# A nanobody at the surface of a SnoaL-like protein

The starting design was a nanobody (VHH) that sat against a SnoaL-like domain-containing protein from Actinomycetes, mainly through its second and third binding loops, CDR2 and CDR3. All structures and binding outcomes here are computational predictions, and none was measured experimentally.

Target sequence: MTAPEIIVERQLAAYNSHDLDAFAATYAPDVCINRRSGDRLLGRDAVRQAYADMFAKGRCRAEIVGRLTEGDWVVDHEIAHGVTDDPLRVLVAYRVRDGLIDHVDFLG

Starting nanobody: QLQLVESGGGLVQAGGSMRLSCAASGSSDPNVMGWHRQAPGKQRELVAAIISGSTTYDDSVKGRFTISRDNTKNTVYLQMNSLKVEDTAVYYCAREAGMHGVIIYWGQGTQVTVSS

Residues are numbered sequentially along each chain, without an antibody numbering scheme. In CDR2, Ile51 lay against target Arg35 and Ala50, while Ser52, Gly53 and Ser54 hydrogen-bonded to the backbone of a target helix. In CDR3, Glu96 formed a salt bridge with target Arg35, and Met99 sat among target Arg35, Leu41, Ala50, Tyr51 and Phe106. Asp29 of CDR1 paired with target Lys57, and framework Leu46 rested on target Ser37 and Asp39.

## CDR2 and CDR3 around target Ala50 and Phe106

The first variant combined p.Ile51Tyr in CDR2 with p.Met99Tyr in CDR3, and it ranked far worse than the start. Both original side chains had touched target Arg35 and Ala50, but the variant could not be placed reliably, leaving its contacts unknown. The rigid rings may have crowded this shared surface, although the pair did not reveal either one's part.

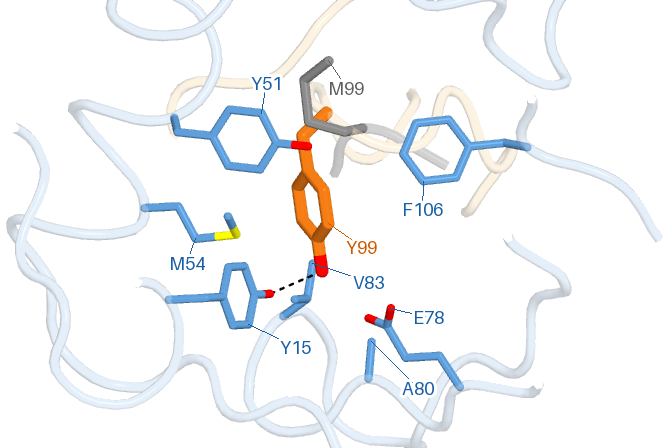
Binder p.Met99Tyr is shown near target Tyr51, Met54 and Phe106, with the old side chain gray, the new one orange and target residues blue. Here and below, any dashes link polar atoms that lie close in one sampled model; the text counts only contacts that most of the models share.

With p.His100Ser in CDR3, predicted affinity increased, making this the best design so far. Histidine had lain against target Val90 and Phe106. Serine gave up Val90 but kept Phe106 and the backbone hydrogen bond to target Arg36. Since no contact was gained, the reason is uncertain, though a small side chain may have fitted more easily beside that backbone pairing.

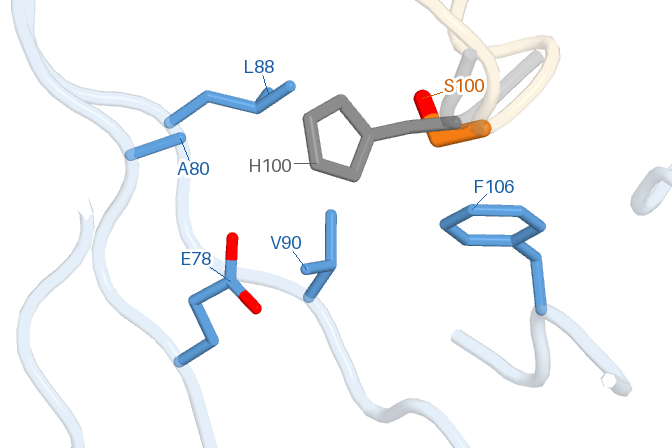
Binder p.His100Ser is shown with target Leu88, Val90 and Phe106.

On the Ser100 design, p.Ile51Tyr was paired with p.Met99Trp, and the calculation strongly disfavored the result. Ile51 had touched target Arg35 and Ala50, and Met99 had reached target Leu41, Ala50, Tyr51 and Phe106. No dependable arrangement emerged for their replacements. Tryptophan is much broader and less flexible than methionine, so crowding was again plausible. Neither replacement was kept.

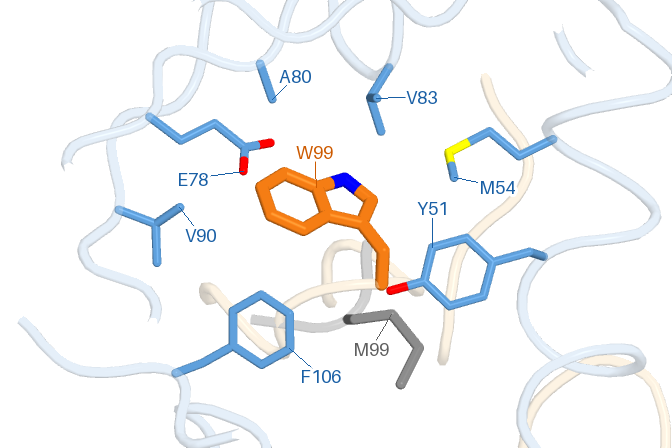
Binder p.Met99Trp is shown with target Tyr51, Met54, Val83 and Phe106.

## CDR1, CDR2 and the target helix

The CDR1 replacement p.Asn31Pro left predicted affinity essentially unchanged and was not adopted. Asparagine had only grazed target Asp53 and Lys57, and proline made no lasting contact. There was apparently little to lose here, and the loop seemed to tolerate proline's restricted backbone.

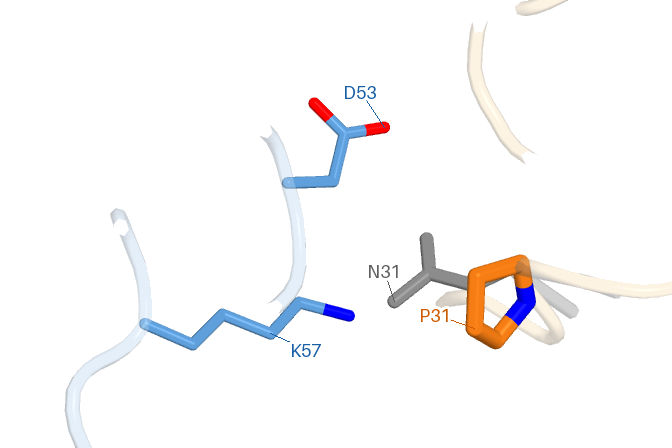
Binder p.Asn31Pro is shown with target Asp53 and Lys57.

A variant carrying p.Asn31Lys and p.Ser54Trp was predicted to bind worse and was set aside. Lys31 gained a salt bridge with target Asp53 but also came near the positive charge of target Lys57. In CDR2, Trp54 lay against target Leu41 and Ala46, giving up serine's hydrogen bond to the Ala46 backbone and its contact with Ala50. Binder Thr56 also lost its hydrogen bond to target Asp39 and its contact with Leu41. Either charge repulsion or the bulky ring could have outweighed the gains.

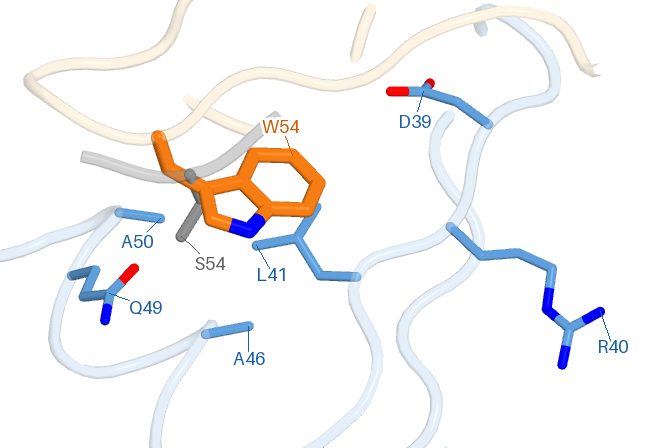
Binder p.Ser54Trp is shown with target Asp39, Leu41, Ala46 and Ala50.

## The loops beside the target strands

Next came p.Thr56Gly in CDR2 with p.Gly101Tyr in CDR3, and predicted affinity decreased sharply. Thr56 had hydrogen-bonded to target Asp39 and touched Leu41, while Gly101 had lightly brushed target Arg35 and Ser37. The modeling found no convincing placement for the variant. Removing threonine's side chain, adding a ring in place of glycine, or both may have been responsible, and the pair was dropped.

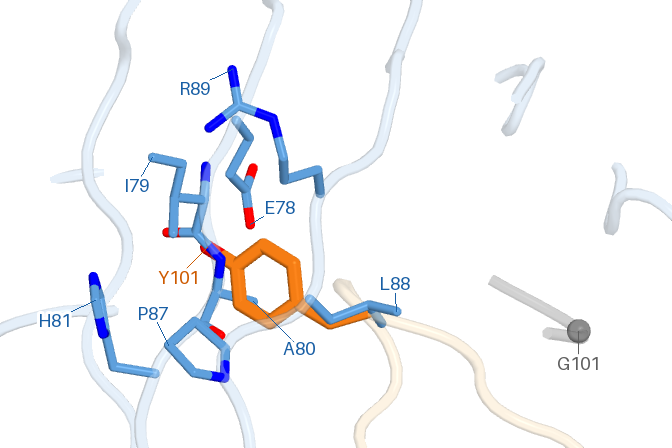
Binder p.Gly101Tyr is laid onto the earlier design's pose, with target Ala80, Pro87, Leu88 and Arg89.

The combination of p.Ser54Val in CDR2 and p.Val102Arg in CDR3 ranked better, and both joined Ser100 in the best design so far. Valine traded serine's hydrogen bond for a broader fit against target Leu41, Ala46, Gln49 and Ala50, a largely nonpolar patch that may suit a compact hydrophobic group. Val102 had rested on target Arg36, whereas Arg102 hydrogen-bonded to the backbone of target Arg89, despite lying near the like charge of Arg36.

Elsewhere, binder Ser27 gained a hydrogen bond to target Asp85, binder Gly53 lost its bond to target Gln49, and target Leu41 now met binder Ile51 instead of Thr56. Neither replacement could be credited alone.

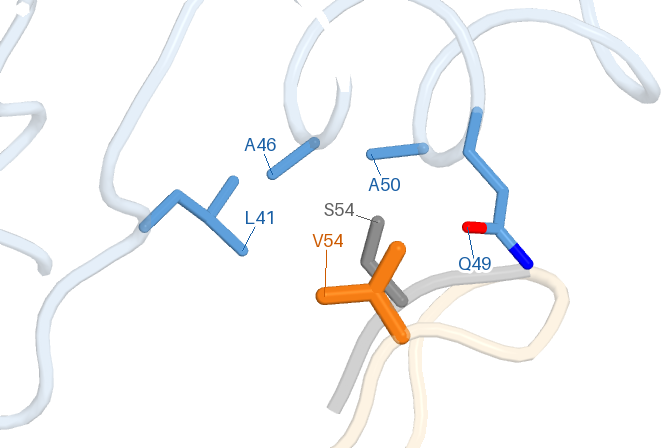
Binder p.Ser54Val is shown with target Leu41, Ala46, Gln49 and Ala50.

## The CDR1 edge and the CDR2 turn

For p.Pro30Leu in CDR1, the predicted effect was positive, and leucine was carried forward. The contacts did not explain this: neither residue touched the target consistently, and binder Ser27 lost its hydrogen bond to target Asp85. Removing proline's backbone constraint may have let the loop settle differently.

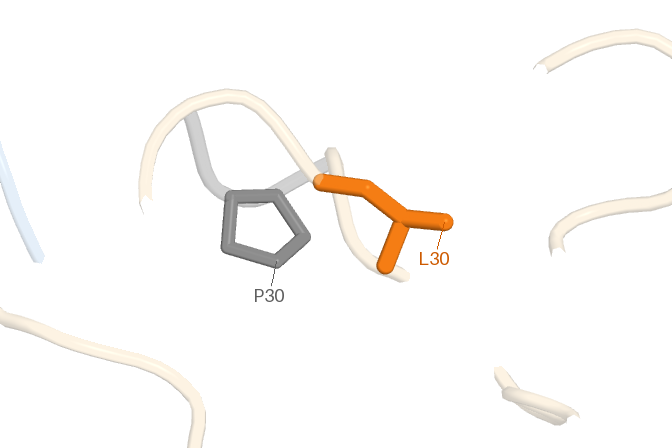
Binder p.Pro30Leu is shown with no target residue close enough to be drawn.

In CDR2, p.Ser52Val was disfavored by the calculation, so serine stayed. Serine had hydrogen-bonded to target Asp53 and the backbone of Ala50, and valine touched both without those bonds. Binder Val54 also lost contact with target Ala50, while target Asp53 gained a hydrogen bond from binder Asn31 but came near the like charge of binder Asp29. A branched, nonpolar side chain may have shifted the loop along the helix.

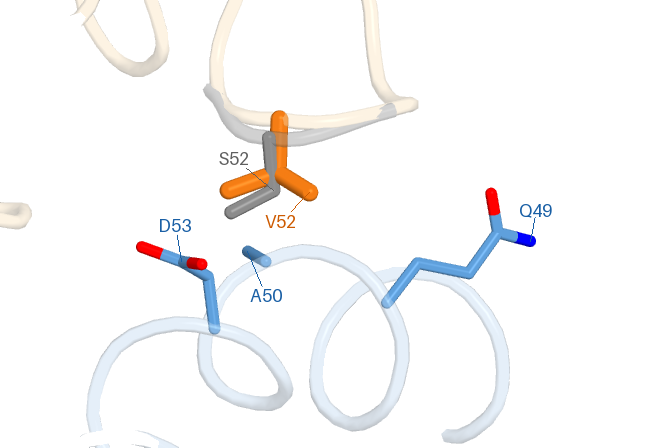
Binder p.Ser52Val is shown with target Gln49, Ala50 and Asp53.

## The central patch and its polar rim

Introducing p.Met99Asp into CDR3 had a strongly negative predicted effect, and methionine was retained. It had nestled among target Leu41, Ala50, Tyr51 and Phe106, whereas the aspartate variant had no trustworthy bound position. A short, charged side chain would probably fill this hydrophobic patch poorly and pay heavily for shedding its water.

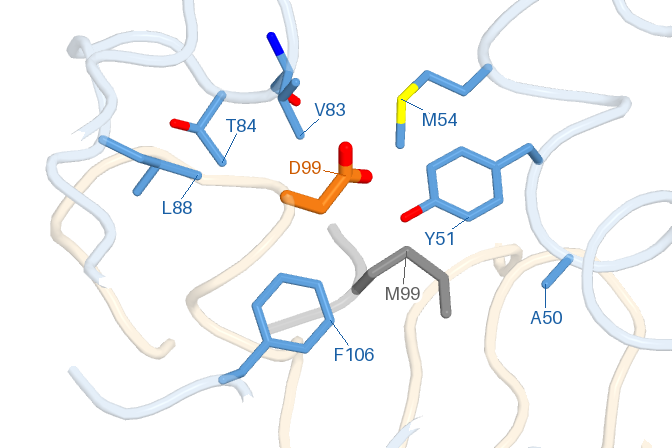
Binder p.Met99Asp is laid onto the earlier design's pose, with target Ala50, Tyr51, Met54 and Phe106.

Together, p.Ala49Lys in CDR2 and p.Ile104Leu in CDR3 ranked worse than the best design so far and were not kept. Where alanine had scarcely reached the target, Lys49 made a salt bridge with target Asp39 and a hydrogen bond to Ser37, but also approached the positive Arg35. Leu104 kept the contact with target Thr84 and added Leu88.

Binder Met99 gained contacts with target Arg35 and Met54, yet binder Leu46 came away from target Ser37 and Asp39, and binder Ser52 lost its bond to target Ala50. The new interactions apparently did not repay the repulsion and lost contacts, though the two replacements were not separated.

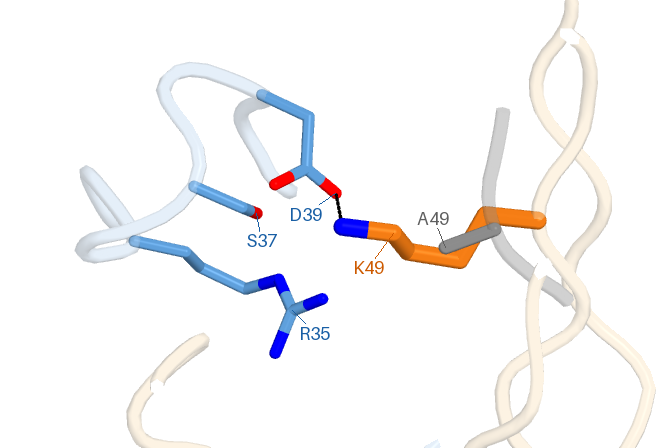
Binder p.Ala49Lys is shown with target Arg35, Ser37 and Asp39.

The p.Ser52Asp variant ranked about level with the best design so far, which stayed in place. Aspartate still touched target Ala50 and Asp53, but lost serine's hydrogen bonds and set a negative charge beside Asp53. In CDR3, the Met99 backbone gained a bond to target Arg35 as Gly101 lost its bond to target Ser37. The neutral result suggested that serine's hydrogen bonds were dispensable, and that their loss alone did not explain the valine result.

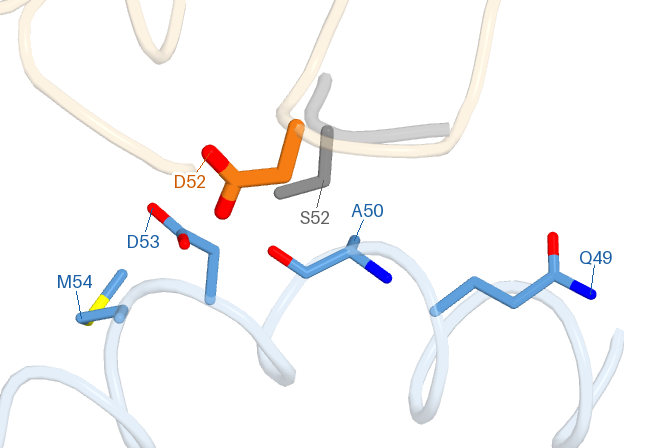
Binder p.Ser52Asp is shown with target Gln49, Ala50, Asp53 and Met54.

## CDR2 and CDR3 around target Arg35

When p.Ile51Tyr was made alone, predicted affinity decreased, and isoleucine stayed. Tyrosine preserved the contacts with target Arg35, Leu41 and Ala50 and added hydrogen bonds to Arg35 and Asp39. However, binder Ser52 lost its bonds to the helix and binder Val54 lost target Leu41, suggesting that the ring displaced its neighbors. The earlier pairs containing Tyr51 had fallen further, which hinted that rings at binder position 99 added a cost, although those were made in different backgrounds.

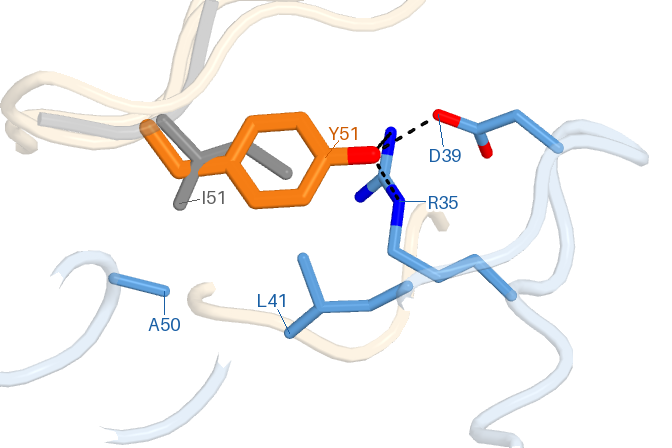
Binder p.Ile51Tyr is shown with target Arg35, Asp39, Leu41 and Ala50.

The CDR3 variant p.Gly101Pro was predicted to bind far worse and was discarded. The glycine backbone had hydrogen-bonded to target Ser37, and with proline the complex could not be modeled with confidence. Proline lacks a backbone NH and cannot adopt many of glycine's conformations. A need for a small, flexible residue would fit both this result and the earlier pair containing Tyr101.

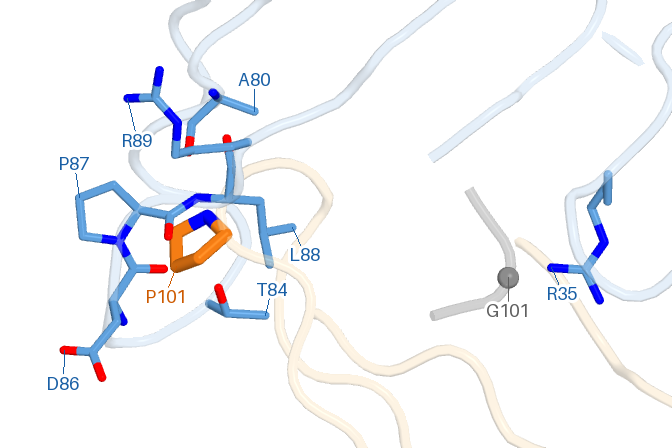
Binder p.Gly101Pro is laid onto the earlier design's pose, with target Arg35, Thr84, Pro87 and Leu88.

With p.Ile51Glu in CDR2, the design ranked far worse, and isoleucine again remained. It had lain against target Arg35, Leu41 and Ala50, but no reliable placement was found with glutamate. Although an acid could in principle pair with Arg35, burying it beside the nonpolar Leu41 and Ala50 probably cost more.

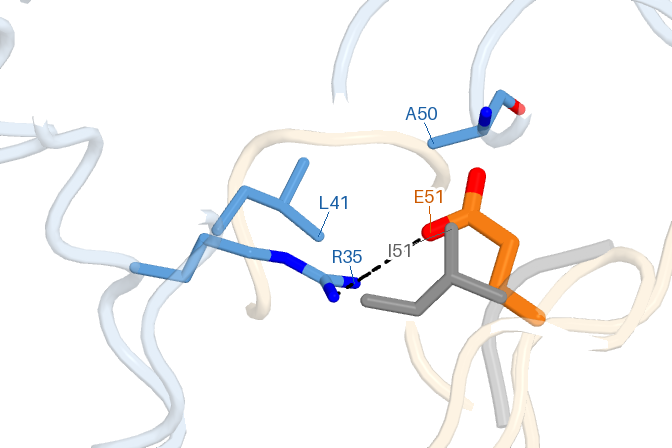
Binder p.Ile51Glu is shown with target Arg35, Leu41 and Ala50.

Combining p.Ser52Gly in CDR2 with p.Gly98Arg in CDR3 was favored by the calculation, and both were kept. Gly98 had only skimmed target Arg35, Met54 and Val83, whereas arginine reached target Tyr15 and formed a salt bridge with Glu78. Gly52 surrendered serine's hydrogen bonds and made little contact, but neighboring Gly53 regained its backbone bond to target Gln49.

Binder Ser27 and Arg95 also gained hydrogen bonds to target Asp85 and the Val83 backbone, respectively, and binder Arg102 no longer lay close to target Arg36. Against this, binder Ile51 lost target Ala50 and binder Gly101 lost its bond to target Ser37. The new salt bridge was a plausible source of the gain, but a freer CDR2 turn may also have contributed.

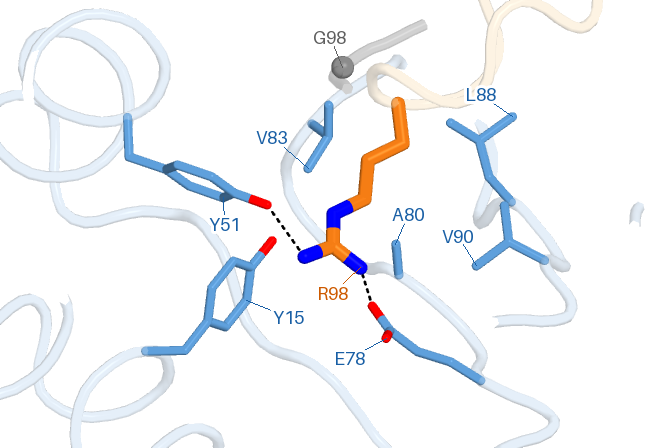
Binder p.Gly98Arg is shown with target Tyr15, Tyr51, Glu78 and Val83.

## The whole interface

The best design overall carried p.Pro30Leu, p.Ser52Gly, p.Ser54Val, p.Gly98Arg, p.His100Ser and p.Val102Arg. It ranked far better than the start, and its interface was predicted with confidence.

Final nanobody: QLQLVESGGGLVQAGGSMRLSCAASGSSDLNVMGWHRQAPGKQRELVAAIIGGVTTYDDSVKGRFTISRDNTKNTVYLQMNSLKVEDTAVYYCAREARMSGRIIYWGQGTQVTVSS

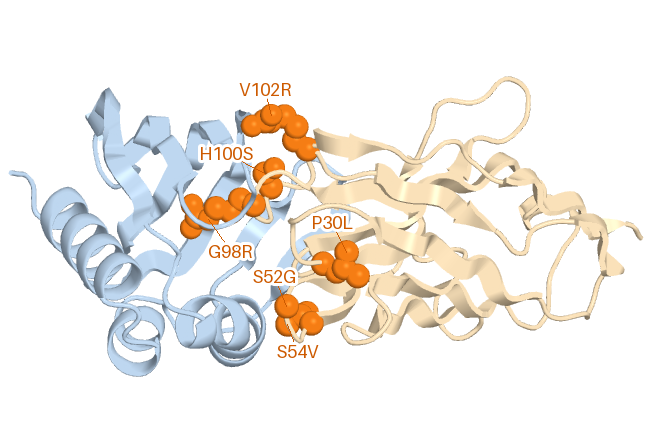
The final complex is shown with the target pale blue, the binder pale orange and the side chains that differ from the start as orange spheres.

The predictions favored a binder with nonpolar, nonaromatic side chains at its center: Ile51 against target Arg35 and Leu41, and Met99 against target Tyr51 and Phe106. They also favored a small serine at binder position 100, glycine at 101 and, for unclear reasons, leucine over proline at 30. Compact Val54 with long Arg102, and flexible Gly52 with Arg98 reaching target Glu78, were supported only as pairs. Around these, binder Asp29, Thr56 and Glu96 kept their polar links to target Lys57, Asp39 and Arg35, respectively.

The calculations disfavored acids at binder positions 51 and 99, tyrosine at 51, valine at 52 and proline at 101. Combinations with lysine at 49 or large rings at 54, 99 or 101 also ranked worse. On this target, an added hydrogen bond or salt bridge was not enough to raise predicted affinity, and it was best judged alongside what the neighboring residues lost.